# Strand pairing at the surface of an agmatinase

A phenylalanine on one strand of agmatinase from Nitrososphaerota stood out in this binding site, where it met hydrophobic side chains from several strands of a 67-residue minibinder. All structures and binding changes described here came from a prediction model, and none was measured.

Target sequence, possibly a single domain of the enzyme: MILNPVAKLFGIPFDSTHSYKPGCRFGPDVIRDAFNNIEIFMPEFGVDLEQVNIKDLGNMEHTVVAQNMIDMVRKTTGELKDTSNQLIILGGEHSLTYGSYLSYPKDTGYVVFDAHYDLRDEYAGTKLSHAAYLRRIVEERGPENIIHVGARAFVKEELEFLTENNIQTISDSEIRDGNGPKLLKQLY

Starting binder: RDIMVEVSLRSDSGSASIILSNPPDLTIEIGADPDDRIIVKIVSDDFAFVAKFDPDDVSISVVRRRS

Here is the predicted structure of the unmutated complex.
Amino acid sequence: MILNPVAKLFGIPFDSTHSYKPGCRFGPDVIRDAFNNIEIFMPEFGVDLEQVNIKDLGNMEHTVVAQNMIDMVRKTTGELKDTSNQLIILGGEHSLTYGSYLSYPKDTGYVVFDAHYDLRDEYAGTKLSHAAYLRRIVEERGPENIIHVGARAFVKEELEFLTENNIQTISDSEIRDGNGPKLLKQLY
Amino acid sequence: RDIMVEVSLRSDSGSASIILSNPPDLTIEIGADPDDRIIVKIVSDDFAFVAKFDPDDVSISVVRRRS
């Protein structure tokens, strides 16, 4: 048994579907800086913990074309998924997740914490928008392995799609009231 | 089975996901701490992933149990 699995990490600095609000292309480096606040002792676990060894593979190659980014993410995650039990992906737009999620088996669970559902059919002329990525995933794999957590900003179109497809959700208030963990345990 | 957990930073300024390949004895907990942060803990026999969120920031740690 291998007792020291190495988590692998790579970044995807992409925000091209946010053409008037760029910034999340810097997300990978901002998040890497946040790792400097890592807590090593966590009393709630009741045991000593140590930091997991993380191999940082750097950022993915640049592209401004969403389809190319999705294809590259799918290829990269597909190549890496069998080389580590823990893969960490720093983004970037949520449109990248259409690539990363689809590189894993169909029954892979997906829990996403986001203020937005991202269930639009298209945005700014493209179905590959950050605002549409979850809809693409549901259309391809169905909703049964997905939980969306924390939505508080959405449009009627998204609510209609969510209701019609019975997408599992946990509201922001349910998390703060302590009801969220029960639903997540039922998935796993 | 495999599981992906993904979090969005405030104002769509980035995202982070962790994908766990067929983790044994998996526990996922979410809740709020006294500082009103949302905490996600993903725990298995070999490791824990903890993400803490507030309105303006997120911190992420990946730790493991000592053998």

That phenylalanine was target F113, touched by binder V5, V7, I30 and V40. The binder's first strand paired with target G109, V111 and F113, and its second with target N85, L87, I89 and G91. Each variant was built on and compared with the template, the best design up to that point.

## The flanks of the paired strands

D2W with V43F was a probable wash for predicted binding. In the binder's opening loop, tryptophan kept the aspartate's backbone bond to target G109 and its contacts with Y104 and T108, while also reaching K81 and P105. On the fourth strand, phenylalanine lay against target F45 as valine had. The larger side chains fitted without evident gain, and the starting design remained the template.

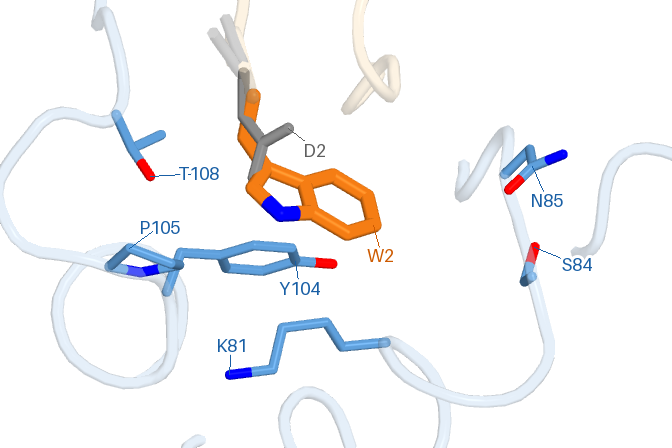
D2W near target K81, Y104, P105 and T108, with the old side chain gray, the new one orange and target residues blue. Dashes in these pictures mark polar contacts in a single prediction; some don't hold up in repeat predictions, and the text doesn't count them.

For S13I, K41F and R65E, predicted affinity did not depart from the template's. Loop residue 13 went from grazing target C24 and G27 to resting on I31, while strand positions 41 and 65 kept their target partners, F45 and V47. Binder S8 lost its hold on target H94, perhaps offsetting the new contact.

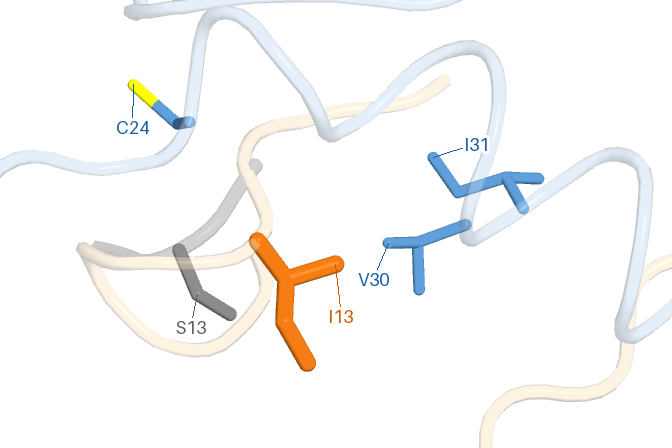
S13I with target C24, V30 and I31.

The expected effect of D12A and L20F was binding neither stronger nor weaker. Alanine removed a loop charge that had sat near the similarly negative target D114, and only brushed G27 and V30. Second-strand residue 20 still met target Q86. Relieving a repulsion can help, but no benefit emerged in this pairing.

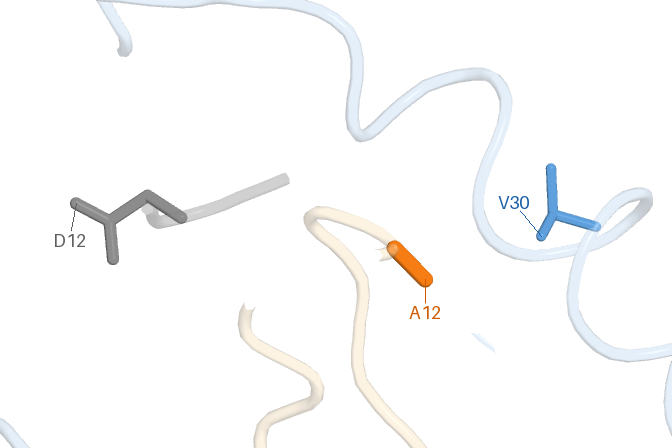
D12A near target V30, with the old binder laid onto the new pose.

I18V, I19L and F47N left modelled binding about level. On the second strand, residue 18 moved from target I88 to Q86, and leucine preserved isoleucine's backbone bond to target L87 and its packing on L87, I89 and Y104. On the fifth, asparagine met target Q86 as phenylalanine had. Backbone pairing can survive such conservative swaps, which may explain the tolerance at 19.

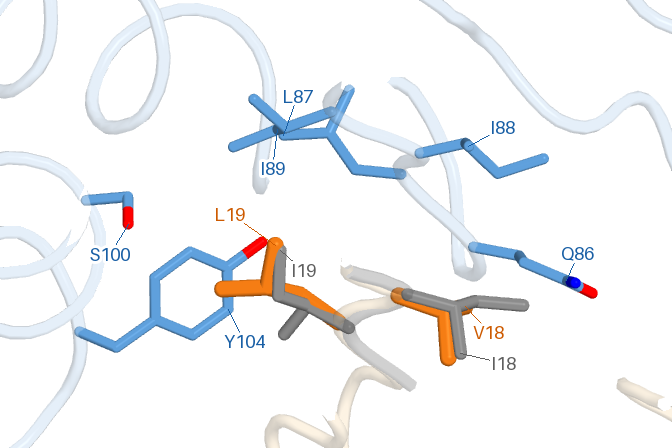
I19L and I18V among target Q86, L87, I88, I89 and Y104.

## The chain ends and the start of the second strand

With R1M, R64Q and R66F, computed affinity stayed close to the template's. Methionine traded the arginine's hydrogen bonds to target D107, N145 and L187 for packing on Y188. At the binder's other end, residue 64 gave up its salt bridge to target E50 and bonded to the L3 backbone, while residue 66 left target D48 and E50 for I2. These arginines appeared replaceable, at least where other contacts formed.

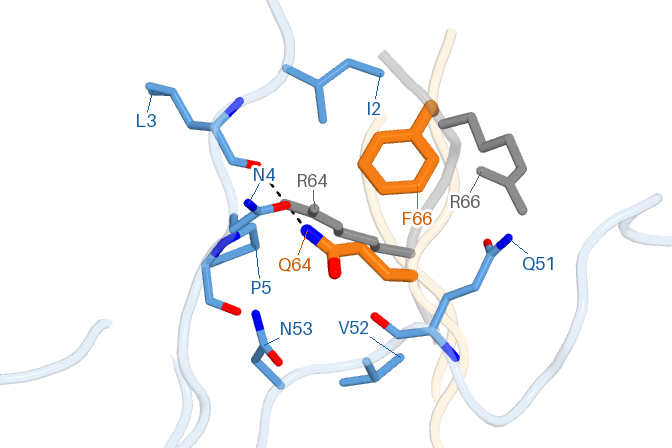
R64Q and R66F near target I2, L3, P5 and V52.

S15E and V62I were expected to weaken binding. Serine, early in the second strand, had bonded to the backbone of target G91 and G92. Glutamate lost those bonds and barely reached target H18, C24 and H94. Sixth-strand residue 62 kept target I54 but exchanged V52 for F35, and the pose shifted. A long, charged side chain may have disturbed the pairing, although the mutations were not separated. The template was retained.

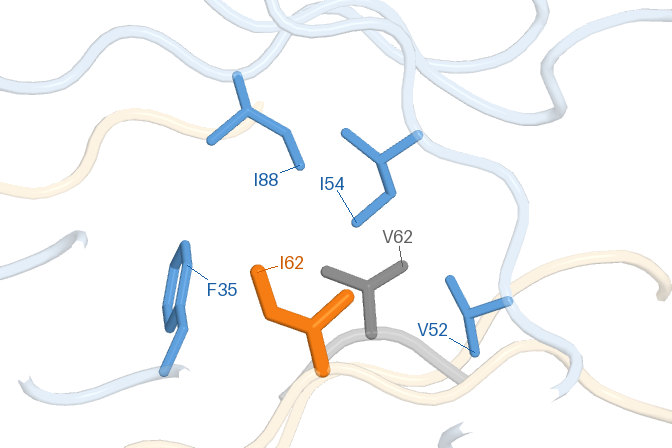
V62I with target F35, V52 and I54.

R1Q with D2L was a probable impairment. Glutamine kept the hydrogen bond to the target D107 backbone but lost those to N145 and L187. Leucine reproduced the aspartate's contacts with target Y104, T108 and G109. Since methionine at position 1 had also shed those bonds, the contacts offered no clear explanation.

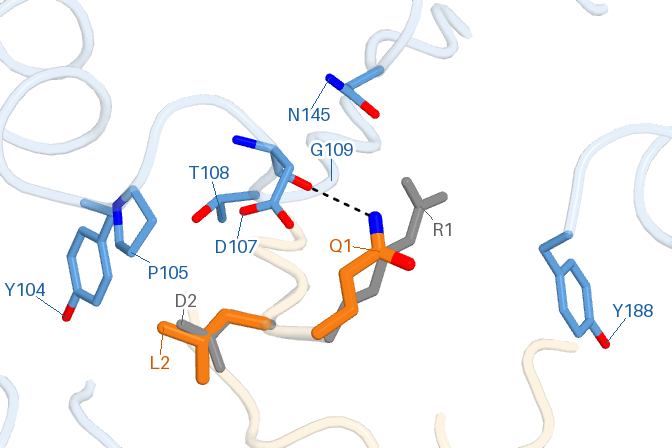
D2L and R1Q near target Y104, D107, T108, G109 and N145.

K41L and V63I brought no real change in predicted affinity. Leucine stayed against target F45, and sixth-strand residue 63 added target E50 to its contact with L49. Binder V43 and V50 left target F45, so packing seemed to be redistributed more than increased.

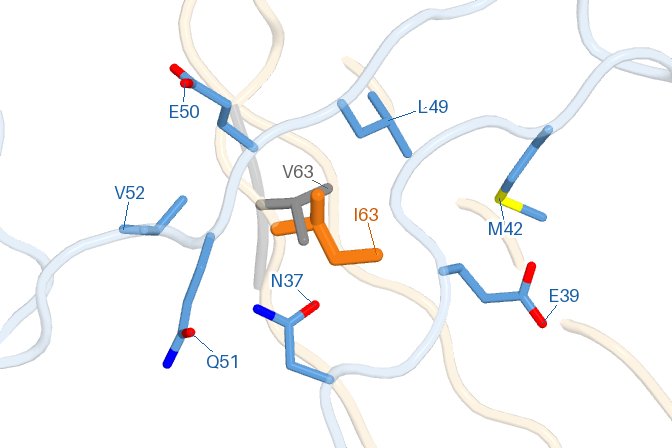
V63I with target L49 and E50.

The predicted effect of R1G, S15I and L26P was much weaker binding. The original residues had supplied the N-terminal hydrogen bonds, the bonds to target G91 and G92, and loop packing on target Y188. The model could not place this variant reliably, so its contacts could not be read. Flexible glycine, branched isoleucine or backbone-constraining proline could each have contributed.

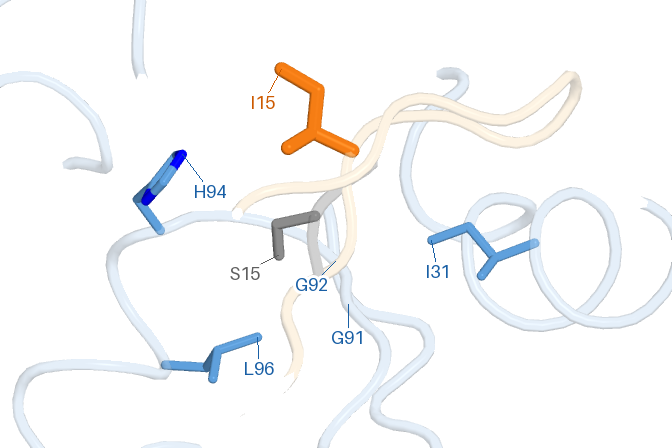
S15I near target G91, G92 and H94, with the variant laid onto the earlier design's pose.

S15N, V43N and V63A amounted to a probable draw. Asparagine at 15 preserved serine's bonds to target G91 and G92 and also lay against G91 and H94, suggesting room for a compact, neutral polar group. Residue 43 let go of target F45, while alanine at 63 still touched target L49.

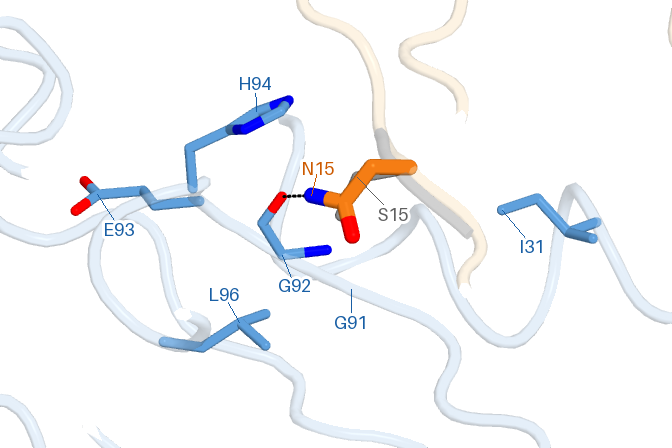
S15N with target G91, G92 and H94.

Modelled affinity with R1Q and R66Y roughly matched the template's. Glutamine again kept only the bond to target D107, and tyrosine lost the arginine's backbone bond to target D48, merely skimming D48 and E50. Tolerance of R1Q here cast suspicion on D2L, or its combination with R1Q, in the earlier decline. The starting design was still the template.

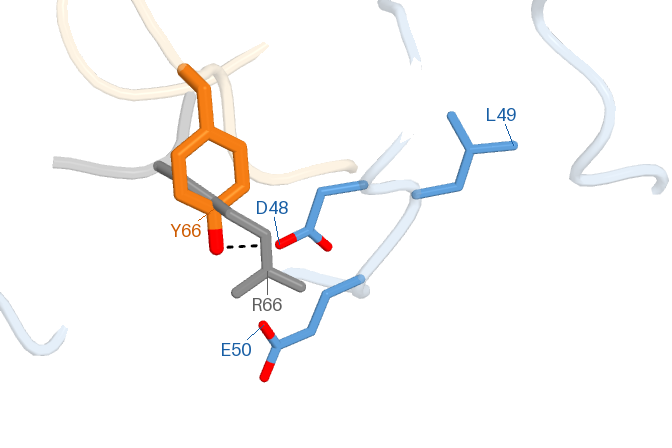
R66Y beside target D48, L49 and E50.

## The surface around target F113 and Y110

I30V and G31A were predicted to make binding much stronger. On the third strand, valine kept isoleucine's packing on target F113 and I175, left G180 and L184, and gained packing and a backbone bond with K182. Glycine had scarcely touched target I175, whereas alanine rested on P181. Binder I28 also formed a backbone bond with target L184. The pair may have let this strand settle against the target backbone, though neither mutation was tested alone. This variant became the template.

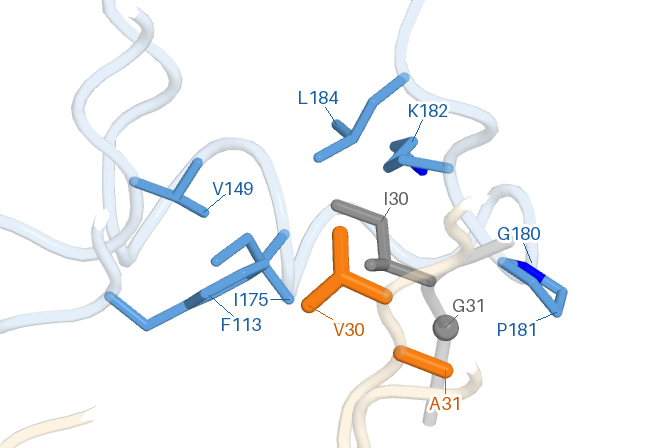
I30V and G31A among target F113, I175, P181, K182 and L184.

E6I, S13G and I60V made a probable further improvement. In the new template, first-strand E6 had hydrogen-bonded to target S100 and the Y101 backbone. Isoleucine lost those bonds but kept the strand pairing with target G109 and V111, and added T108 to the packing on Y101 and Y110. Burying a charge is costly, so a nonpolar group may have suited these tyrosines better. Loop residue 13 still only grazed the target, while sixth-strand residue 60 kept target F35 and gained a backbone bond to N36. The credit could not be divided, and all three mutations joined the template.

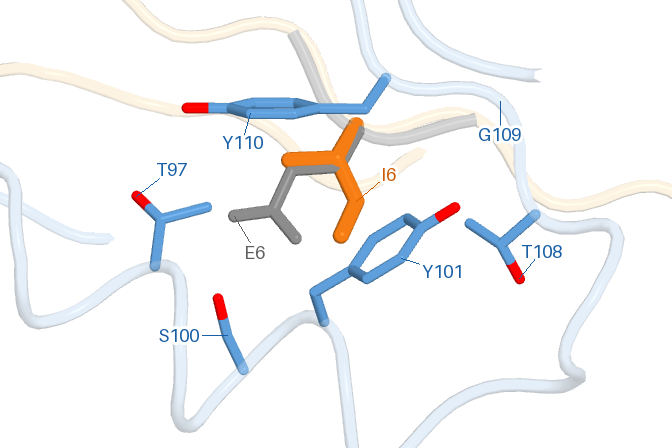
E6I with target S100, Y101, T108, G109 and Y110.

## Contacts near target F45, I31 and G91

A48V and V58I left computed affinity essentially unchanged. Fifth-strand residue 48 lost its contact with target F45, and sixth-strand residue 58 loosened against target I31, while binder K41 regained F45. The larger side chains made no better contacts, and neither was adopted.

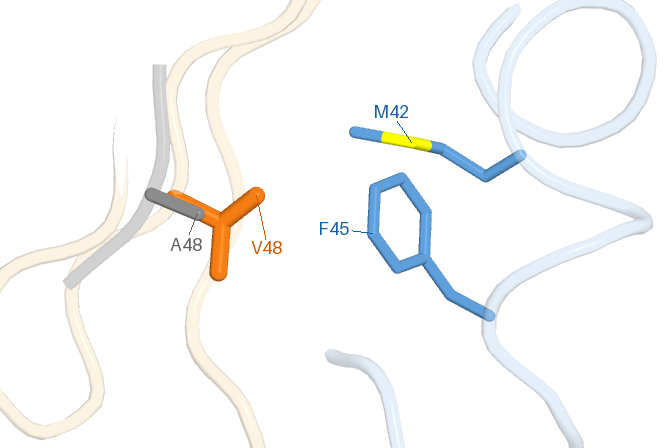
A48V near target M42 and F45.

The expected effect of G14L and S15V was far weaker binding. Second-strand G14 had lightly touched target C24, G27, I31, G91 and G92, but leucine found no stable partner. Valine abandoned serine's bonds to target G91 and G92 for contact with H94 and D114. The pose shifted, and binder I6 lost target Y101 and T108. Added bulk plausibly displaced the strand, though either mutation could have been responsible. The template stood.

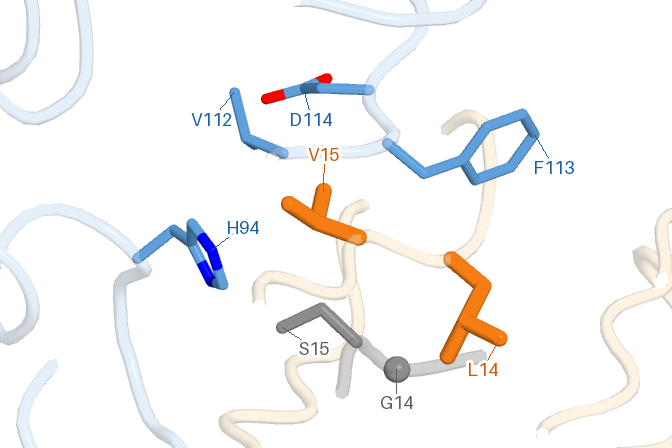
S15V and G14L near target H94, F113 and D114, with the old binder laid onto the new pose.

## What the site asks of a binder

The best design carried E6I, S13G, I30V, G31A and I60V. Its interface was modelled confidently, and its predicted binding far exceeded that of the start.

Final binder: RDIMVIVSLRSDGGSASIILSNPPDLTIEVAADPDDRIIVKIVSDDFAFVAKFDPDDVSVSVVRRRS

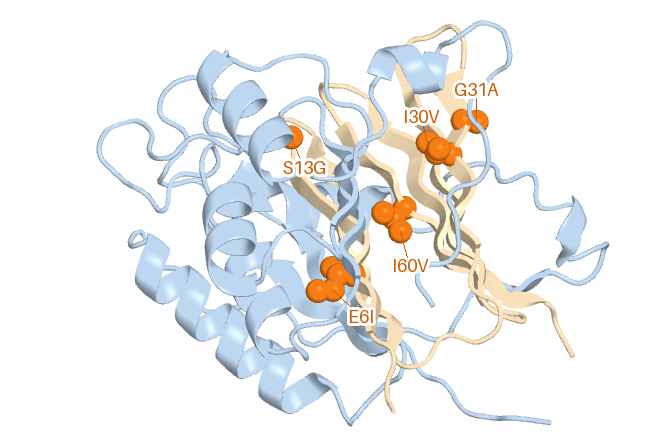
The whole final complex, with the target pale blue, the binder pale orange and side chains that differ from the start as orange spheres.

The predictions favored backbone pairing along target G109–F113 and N85–G91, with further pairing by the sixth strand at target N36, E50 and V52. They favored a hydrophobic cover over target F113, supplied by binder V7, L9, I28, V30, V40 and F53. Valine at 30 with alanine at 31 accompanied the largest gain. Isoleucine at 6 against the target tyrosines, glycine at 13 and valine at 60 beside target F35 were favored as a group. Binder R10 and D36 complemented the charges of target D114 and R176, although neither position was varied.

At binder positions 14 and 15, the predictions favored glycine followed by serine or asparagine. Glutamate, isoleucine and valine at 15 each accompanied a decline and are best avoided, though none was tested alone. The same caution applies to leucine at 2 or 14, glycine at 1 and proline at 26. Larger hydrophobic side chains facing target F45 or Q86 brought no predicted reward.